# Refining a minibinder against a bacterial DNA repair protein

The target is a bacterial methylated-DNA–[protein]-cysteine S-methyltransferase, which repairs DNA by transferring a stray methyl group onto one of its own cysteines.

Target sequence: MSETFGERVYWLVAQIPFGQVASYGQLALLAGSPGASRAVGNLMRNSLGRAVAWHRVINSRGGISSKGDFERAELQRMLLEGEGVEFNRRGLCSLERFGWNPEAFSWES

Starting sequence of the 93-residue binder: QSLREYAIIKSTQKLFEELSPEDRKKILLAVLGYNPNFSEEIKKKLKEALKSGDPKEQFEAIVEAVKDPDSENFFKALKKFIERLLKRKKKKQ

Structure prediction before any mutation:
């Protein structure tokens, strides 16, 4: 019996380690629906108040999308900075330094 | 180290208590997602603090939830966030 796409995405987000980040496209691919990055974004936007590490999900450039919700973007940045993630002057974090590498995880499962 | 962390937490608490109930609620809701593996005790304390609306109880729940691993970084970031919120609120008045 298979989980729903949303259930797979939530499970994957729970695997992102403290102080690391994943992109929307990365999660869509891992959840089995490449190209569904917008659907991942919607799931994360609807996660406030749930026990979901939505703040660890960012765009593929290492940035936080505001999409007209400036306060949510500032909150997300606060949470990530609290985990030690660093952002440059353009508002981007280094995916080399902070990007989640699920290949190591995949080898364990 | 511990004195610096204490000073940051104390100053952050003072600013947190100046926030509107709505802004405090947003912070508490965000903290619930901070660690999906919070113990049931931590989740319960956060949810009870949301329900009570008491700023001191709310801040105490945050401190307990994020004391491990690196709470200093968290409270530095939270303080900066609150300062920006409070400045924006004063400009509207």
């Amino acid at each position: 019996m298979s989980e729903t796409f949303g259930e797979r995405v939530y499970w994957l987000v729970a695997q992102i380690p403290f102080g690391q980040v994943a992109s929307y496209g990365q999660l869509a691919l891992l959840a089995g629906s490449p190209g569904a990055s917008r659907a991942v974004g919607n799931l994360m936007r609807n996660s406030l108040g749930r026990a979901v590490a939505w703040h660890r999900v960012i765009n593929s450039r290492g940035g936080i999308s505001s999409k007209g919700d400036f306060e949510r973007a500032e909150l997300q940045r606060m949470l990530l900075e609290g985990e030690g993630v660093e952002f440059n002057r353009r508002g981007l974090c280094s995916l080399e330094r902070f990007g989640w590498n699920p290949e190591a995880f995949s080898w364990e499962s | 180290q511990s004195l610096r962390e204490y000073a940051i937490i104390k100053s952050t608490q003072k600013l947190f208590e100046e926030l509107s109930p709505e802004d405090r609620k947003k912070i508490l809701l965000a903290v619930l997602g901070y660690n999906p593996n919070f113990s049931e005790e931590i989740k319960k304390k956060l949810k009870e603090a949301l329900k009570s609306g008491d700023p001191k109880e709310q801040f105490e729940a945050i401190v307990e939830a994020v004391k491990d691993p690196d709470s200093e970084n968290f409270f530095k970031a939270l303080k900066k966030f609150i300062e920006r919120l409070l400045k924006r609120k004063k400009k509207k008045q």

The target's site includes a helix with a nonpolar patch, Leu75, Met78 and Leu79, bordered by acidic Glu71, Glu74 and Glu81. Nearby lie its Phe18 and a loop from Leu48 to Ala53.

All structures and binding outcomes here are computed predictions, not measurements. Each design makes substitutions in the best binder so far, called the incumbent, and they carry forward only if the design replaces it.

## Design 1

Leucine goes in place of Ala30, which grazes target Leu48, Trp54, Leu75 and Leu79, and isoleucine in place of Phe81, which rests on target Glu74, Leu75 and Met78. With both present, predicted binding is far weaker than for the incumbent. No reliable bound arrangement emerges; leucine may crowd the interface, or isoleucine may cover the helix poorly.

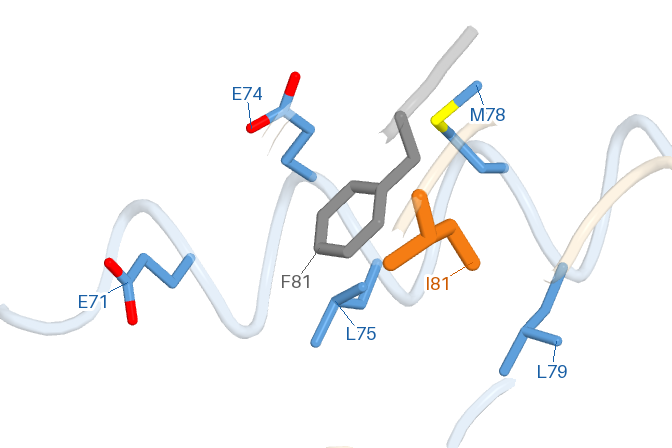
Isoleucine (orange) in place of Phe81 (gray), with target Glu74, Leu75 and Met78 (blue). Here and below, any dashes link polar atoms that lie close in one sampled model; the text counts only contacts that most of the models share.

## Design 2

This design has leucine in place of Asn73, which touches target Gly82, and glutamine in place of Ala77, which touches target Met78 and Glu81. The pair seems to leave predicted affinity intact, and the incumbent stays. Both newcomers meet target Gly82 and Gln77 retains target Glu81, perhaps offsetting binder Lys80's lost salt bridge to that glutamate.

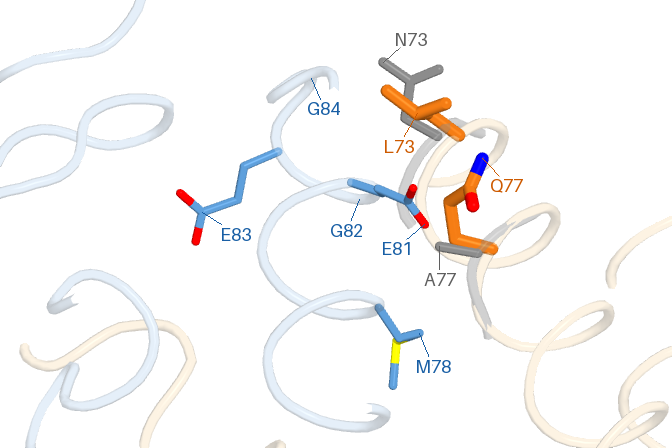
Leucine at 73 and glutamine at 77, near target Met78, Glu81 and Gly82.

## Design 3

Phenylalanine goes in place of noncontacting Leu3, glutamate in place of Leu32, beside target Gly49, and asparagine in place of Ala77, beside target Met78 and Glu81. Relative to the incumbent, these make the modelled interaction far weaker. The binder's placement becomes uncertain, possibly because polar groups are costly to bury where nonpolar ones sat.

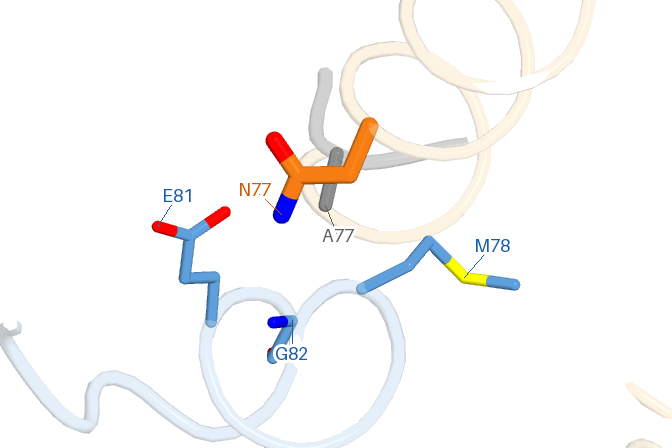
Asparagine in place of Ala77, near target Met78, Glu81 and Gly82.

## Design 4

Alanine goes in place of Tyr34, which contacts target Phe18, Leu79 and Glu83, and of Phe81, on the target helix. Leucine in place of Arg88 replaces a salt-bridge partner of target Glu74. With all three, predicted binding is weaker than for the incumbent. Ala34 keeps only target Leu79 and Ala81 only target Met78. Leu88 finds target Phe70, but losing the aromatic rings probably matters more.

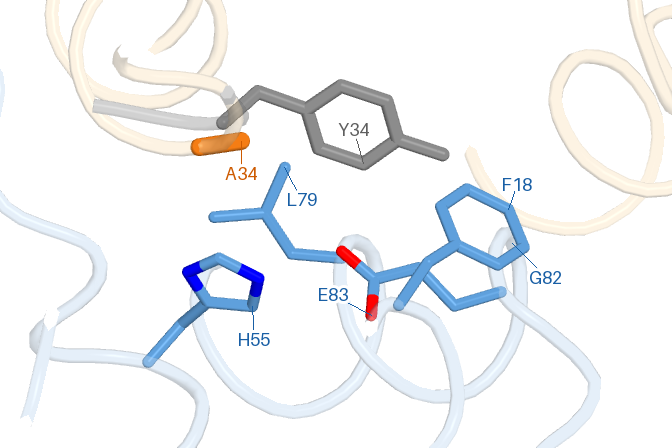
Alanine in place of Tyr34, near target Phe18, Leu79 and Glu83.

## Design 5

Tyrosine goes in place of Leu29, which lies against target Leu48 and Gly49, and alanine in place of Leu32, also against that glycine. Together they seem to diminish predicted affinity greatly. Tyr29 only brushes target Leu48 and Ala32 has no lasting contact, suggesting that the grip on this loop matters.

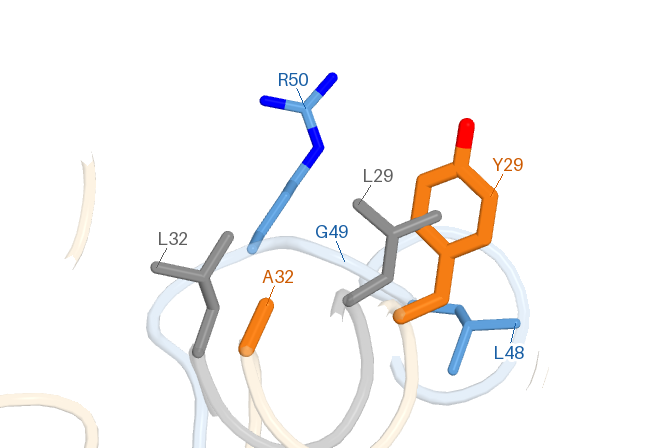
Tyrosine at 29 and alanine at 32, near target Leu48, Gly49 and Arg50.

## Design 6

Alanine goes in place of Leu29, on the target loop, and tyrosine in place of both Asn73, on target Gly82, and Phe81, on the target helix. These make the computed interaction weaker than the incumbent's. Tyr81 preserves the old ring's contacts, so the likelier causes are Ala29 losing target Gly49 and Tyr73 merely skimming the surface.

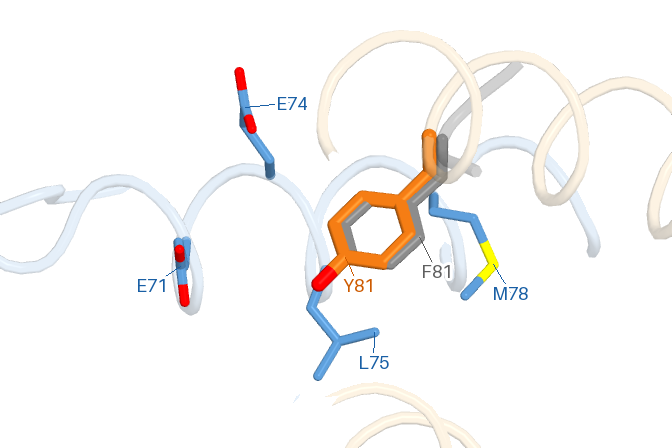
Tyrosine in place of Phe81, near target Glu74, Leu75 and Met78.

## Design 7

Here tryptophan stands in place of Pro36, which touches target Ala53, and isoleucine in place of Leu78, which touches target Met78. With these substitutions, predicted binding is far weaker than for the incumbent. No dependable complex forms. Tryptophan could distort the binder's loop, or isoleucine's branching near the backbone could unsettle its helix.

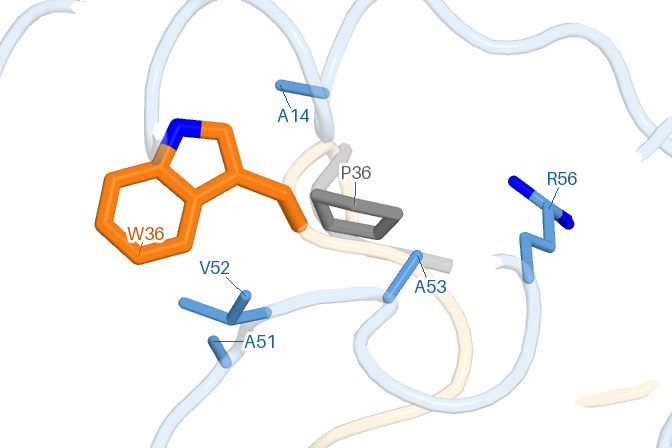
Tryptophan in place of Pro36, near target Val52, Ala53 and Arg56.

## Design 8

Tyrosine in place of Leu29, on target Leu48 and Gly49, accompanies leucine in place of Ala30, which grazes the nonpolar patch. The combination seems to diminish predicted affinity sharply. The binder has no well-defined position, plausibly because there is too little room for the added bulk.

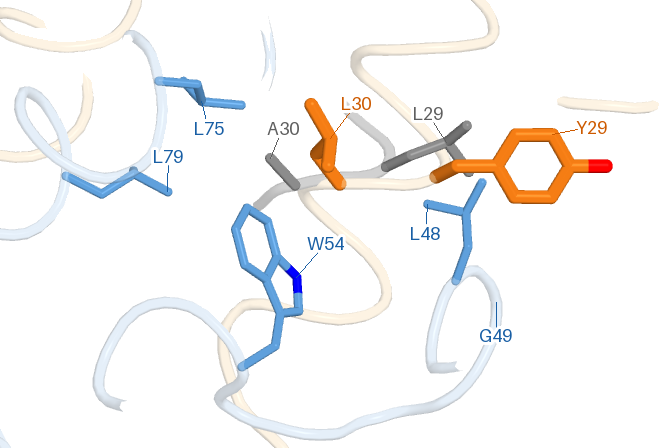
Tyrosine at 29 and leucine at 30, near target Leu48, Trp54 and Leu75.

## Design 9

Leucine goes in place of Pro69, arginine in place of Asn73 and asparagine in place of Ala77. The originals touch target Phe18, Gly82, and Met78 with Glu81, respectively. Relative to the incumbent, the modelled interaction becomes far weaker. Arg73 keeps its partner, but Leu69 hardly reaches target Phe18, and binder Asn77 and Lys80 both lose target Glu81. These losses probably add up.

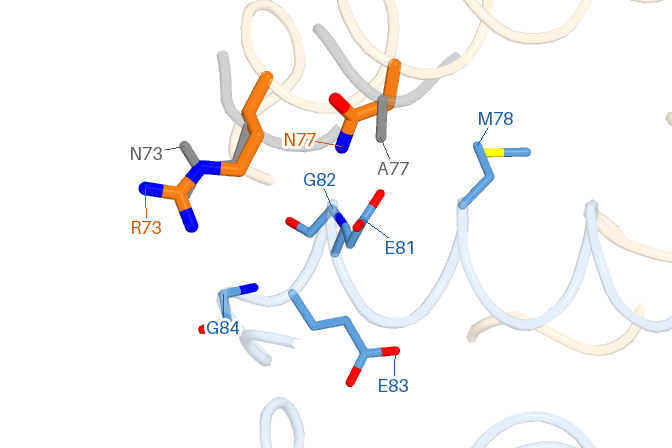
Arginine at 73 and asparagine at 77, near target Met78, Glu81 and Gly82.

## Design 10

Lysine goes in place of Leu29, on target Leu48 and Gly49, and tyrosine in place of Phe81, on target Glu74, Leu75 and Met78. With both present, predicted binding is stronger, and this design becomes the incumbent. The contacts are unchanged and do not explain the gain. Both side chains may preserve packing while offering water a polar tip.

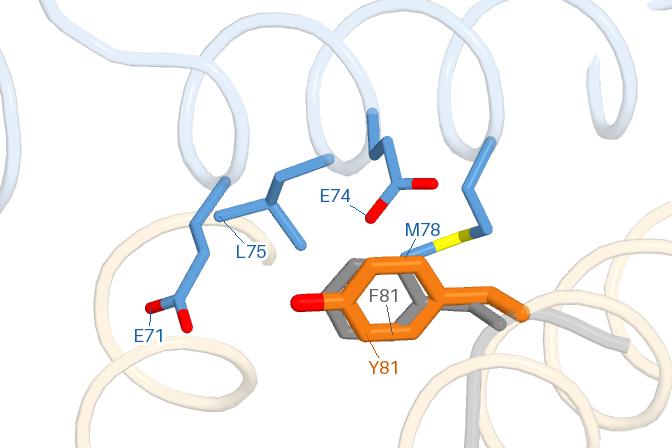
Tyrosine in place of Phe81, beside target Glu71, Glu74, Leu75 and Met78.

## Design 11

Methionine goes in place of Ala30, now against target Leu75 and Leu79, and tryptophan in place of Tyr81, on the same target helix. The pair seems to diminish predicted affinity greatly. No trustworthy arrangement results, and since both residues grow, crowding is a reasonable guess.

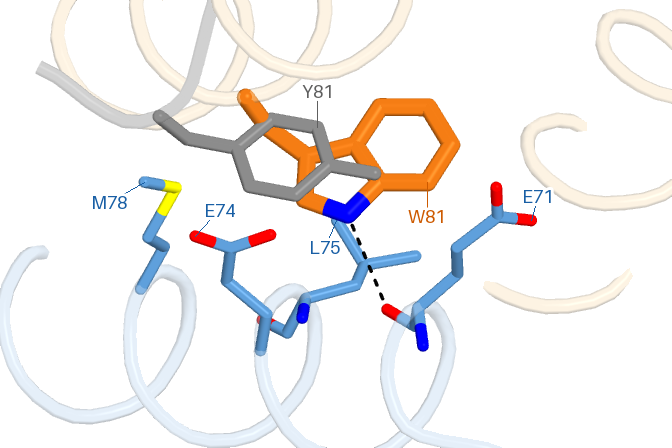
Tryptophan in place of Tyr81, near target Glu74, Leu75 and Met78.

## Design 12

Glutamate goes in place of Lys29, which rests on the target loop, asparagine in place of Gly33, which skims it, and phenylalanine in place of Pro69, currently without a steady partner. These make the computed interaction far weaker than the incumbent's. Asn33 reaches target Trp54 and Phe69 target Phe18, but Glu29 loses contact. A side chain at 33 may push the loop away.

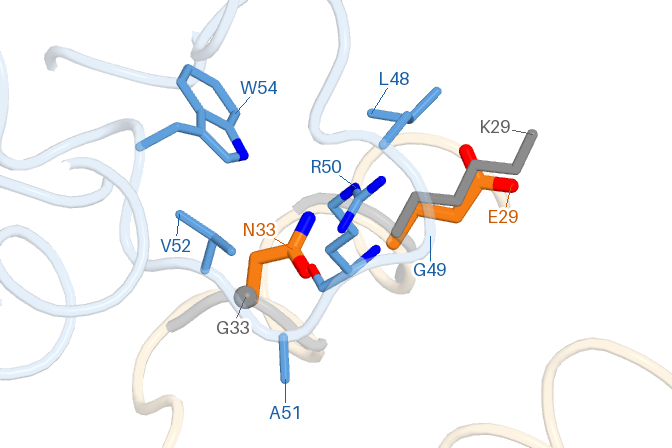
Glutamate at 29 and asparagine at 33, near target Leu48, Gly49 and Trp54.

## Design 13

Phenylalanine goes in place of Lys26, which forms a salt bridge with target Glu71, and arginine in place of noncontacting Lys47. With these substitutions, predicted binding is weaker than for the incumbent. Phe26 lies against target Leu48, Glu71, Arg72 and Leu75, but here that packing apparently fails to repay the lost charge pair.

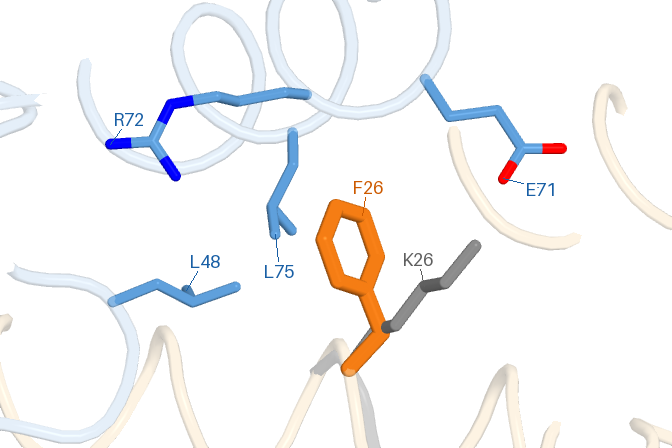
Phenylalanine in place of Lys26, near target Leu48, Glu71, Arg72 and Leu75.

## Design 14

Isoleucine goes in place of Leu32, on target Gly49, and arginine in place of Lys89, which has no stable contact. The pair seems to enhance predicted affinity, giving a new incumbent. Ile32 adds target Arg50. Binder Arg88 and Arg89 take over from Lys26 in pairing with target Glu71, and Arg88 also meets target Phe70, probably anchoring the binder's last helix.

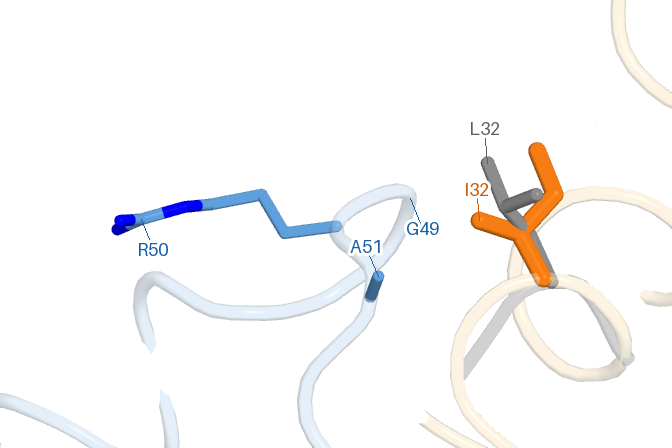
Isoleucine in place of Leu32, near target Gly49, Arg50 and Ala51.

## Design 15

Aspartate goes in place of Lys29, which now shares a backbone hydrogen bond with target Gly49. Methionine goes in place of Pro69, on target Phe18, and asparagine in place of Leu78, on target Met78. Relative to the incumbent, these make the modelled interaction weaker. All three keep their packing partners, but the hydrogen bond disappears and binder Tyr34 loses target Phe18. Short polar side chains likely suit these nonpolar neighbours poorly.

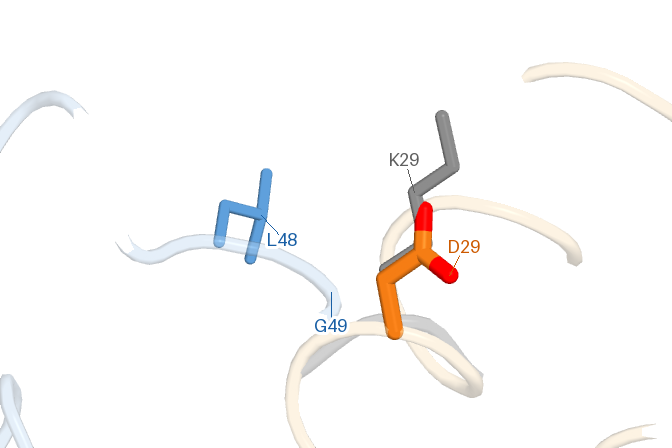
Aspartate in place of Lys29, near target Leu48 and Gly49.

## Design 16

Asparagine goes in place of Lys29 and methionine in place of Gly33, whose backbones hydrogen-bond to target Gly49 and Arg50, respectively. With both present, predicted binding is far weaker than for the incumbent. Binder Asn29 and Ile32 lose the loop, and Met33 only brushes it. Close backbone pairing may require glycine at 33.

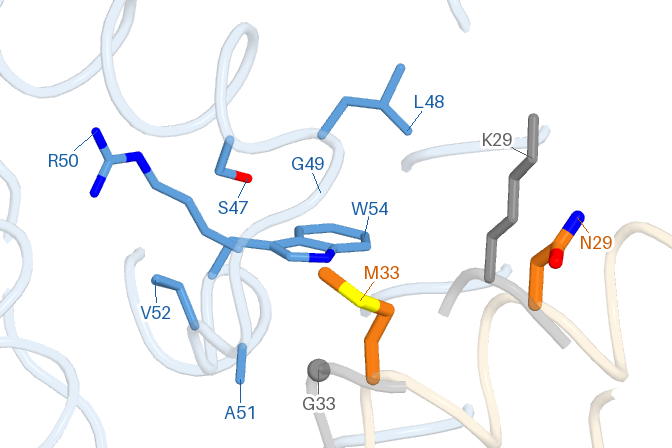
Asparagine at 29 and methionine at 33, near target Gly49, Arg50 and Trp54.

## Design 17

Leucine goes in place of noncontacting Gln1, phenylalanine in place of Lys26, now only grazing the target, and glycine in place of Ala30, on target Leu75 and Leu79. The trio seems to enhance predicted affinity and is carried forward. Phe26 settles against target Leu48, Glu71, Arg72 and Leu75, while Gly30 makes only faint contact. Unlike in design 13, the ring costs no salt bridge, since the arginines already engage target Glu71. Glycine may also make room for it.

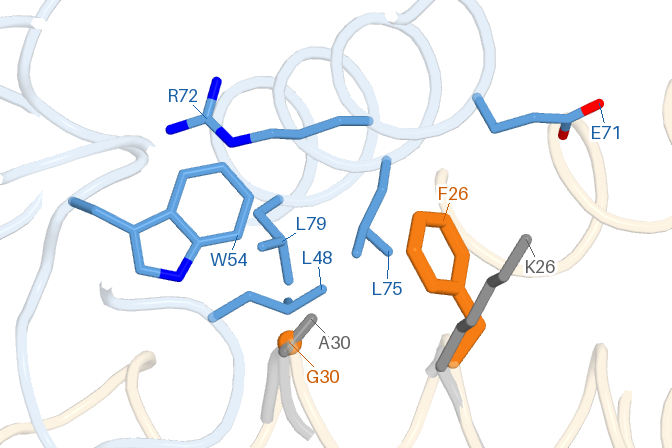
Phenylalanine at 26 and glycine at 30, near target Leu48, Glu71 and Leu75.

## Design 18

Lysine goes in place of noncontacting Ala7, glycine in place of Asp70, on target Phe18, and arginine in place of Asn73, loosely beside target Gly82. Relative to the incumbent, these make the computed interaction neither stronger nor weaker, and none is kept. Gly70 loses contact while Arg73 meets target Gly82 and Gly84, possibly an even trade.

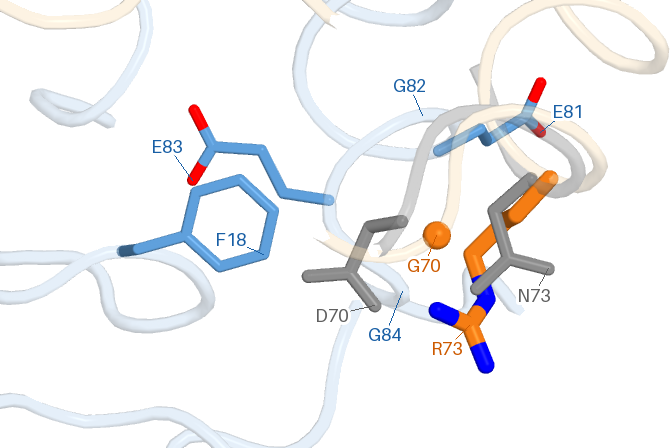
Glycine at 70 and arginine at 73, near target Phe18, Gly82 and Gly84.

## Design 19

Leucine goes in place of Ile32, on target Gly49 and Arg50, asparagine in place of Asp70, on target Phe18, and alanine in place of noncontacting Lys91. With all three, predicted binding is about the same, and the incumbent stays. Leu32 keeps both partners, Asn70 only grazes target Gly82, and binder Lys29 loses its backbone hydrogen bond. Tolerance of leucine hints that Arg89 mattered in design 14, though no design isolates it.

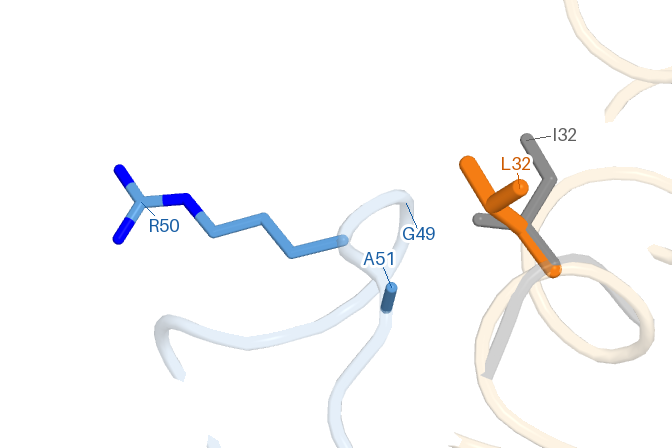
Leucine in place of Ile32, near target Gly49, Arg50 and Ala51.

## What the target wants from a binder

Design 17 is the best overall, with predicted binding far stronger than at the start. It carries the substitutions Leu1, Phe26, Lys29, Gly30, Ile32, Tyr81 and Arg89.

Final sequence: LSLREYAIIKSTQKLFEELSPEDRKFILKGVIGYNPNFSEEIKKKLKEALKSGDPKEQFEAIVEAVKDPDSENFFKALKKYIERLLKRRKKKQ

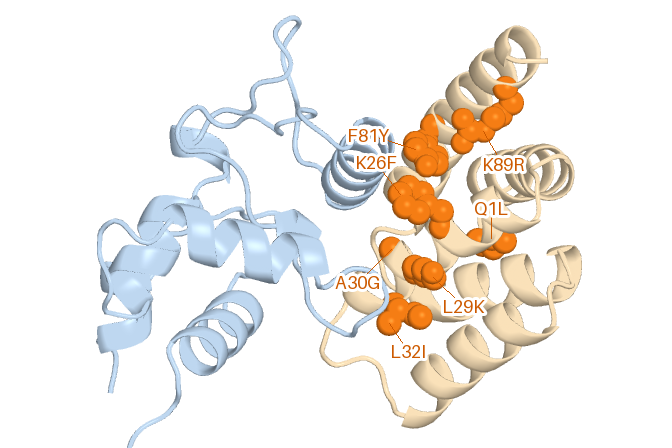
The final complex, with the target pale blue, the binder pale orange and side chains that differ from the start as orange spheres.

The predictions favor a binder that holds both the target's helix and its neighbouring loop. Aromatic rings at binder positions 34 and 81 cover the nonpolar patch, supported by Leu78. Arginines at 88 and 89 pair with target Glu71, and phenylalanine at 26 is favored in their company, alongside Gly30. Along the target loop, the preferred binder residues are lysine at 29, isoleucine or leucine at 32, and glycine at 33.

The predictions disfavor bulk at binder positions 30 and 33, short, acidic or aromatic residues at 29, and removal of the rings at 34 and 81, while positions 70 and 73 appear more forgiving. Because every design combines substitutions, these preferences remain inferences.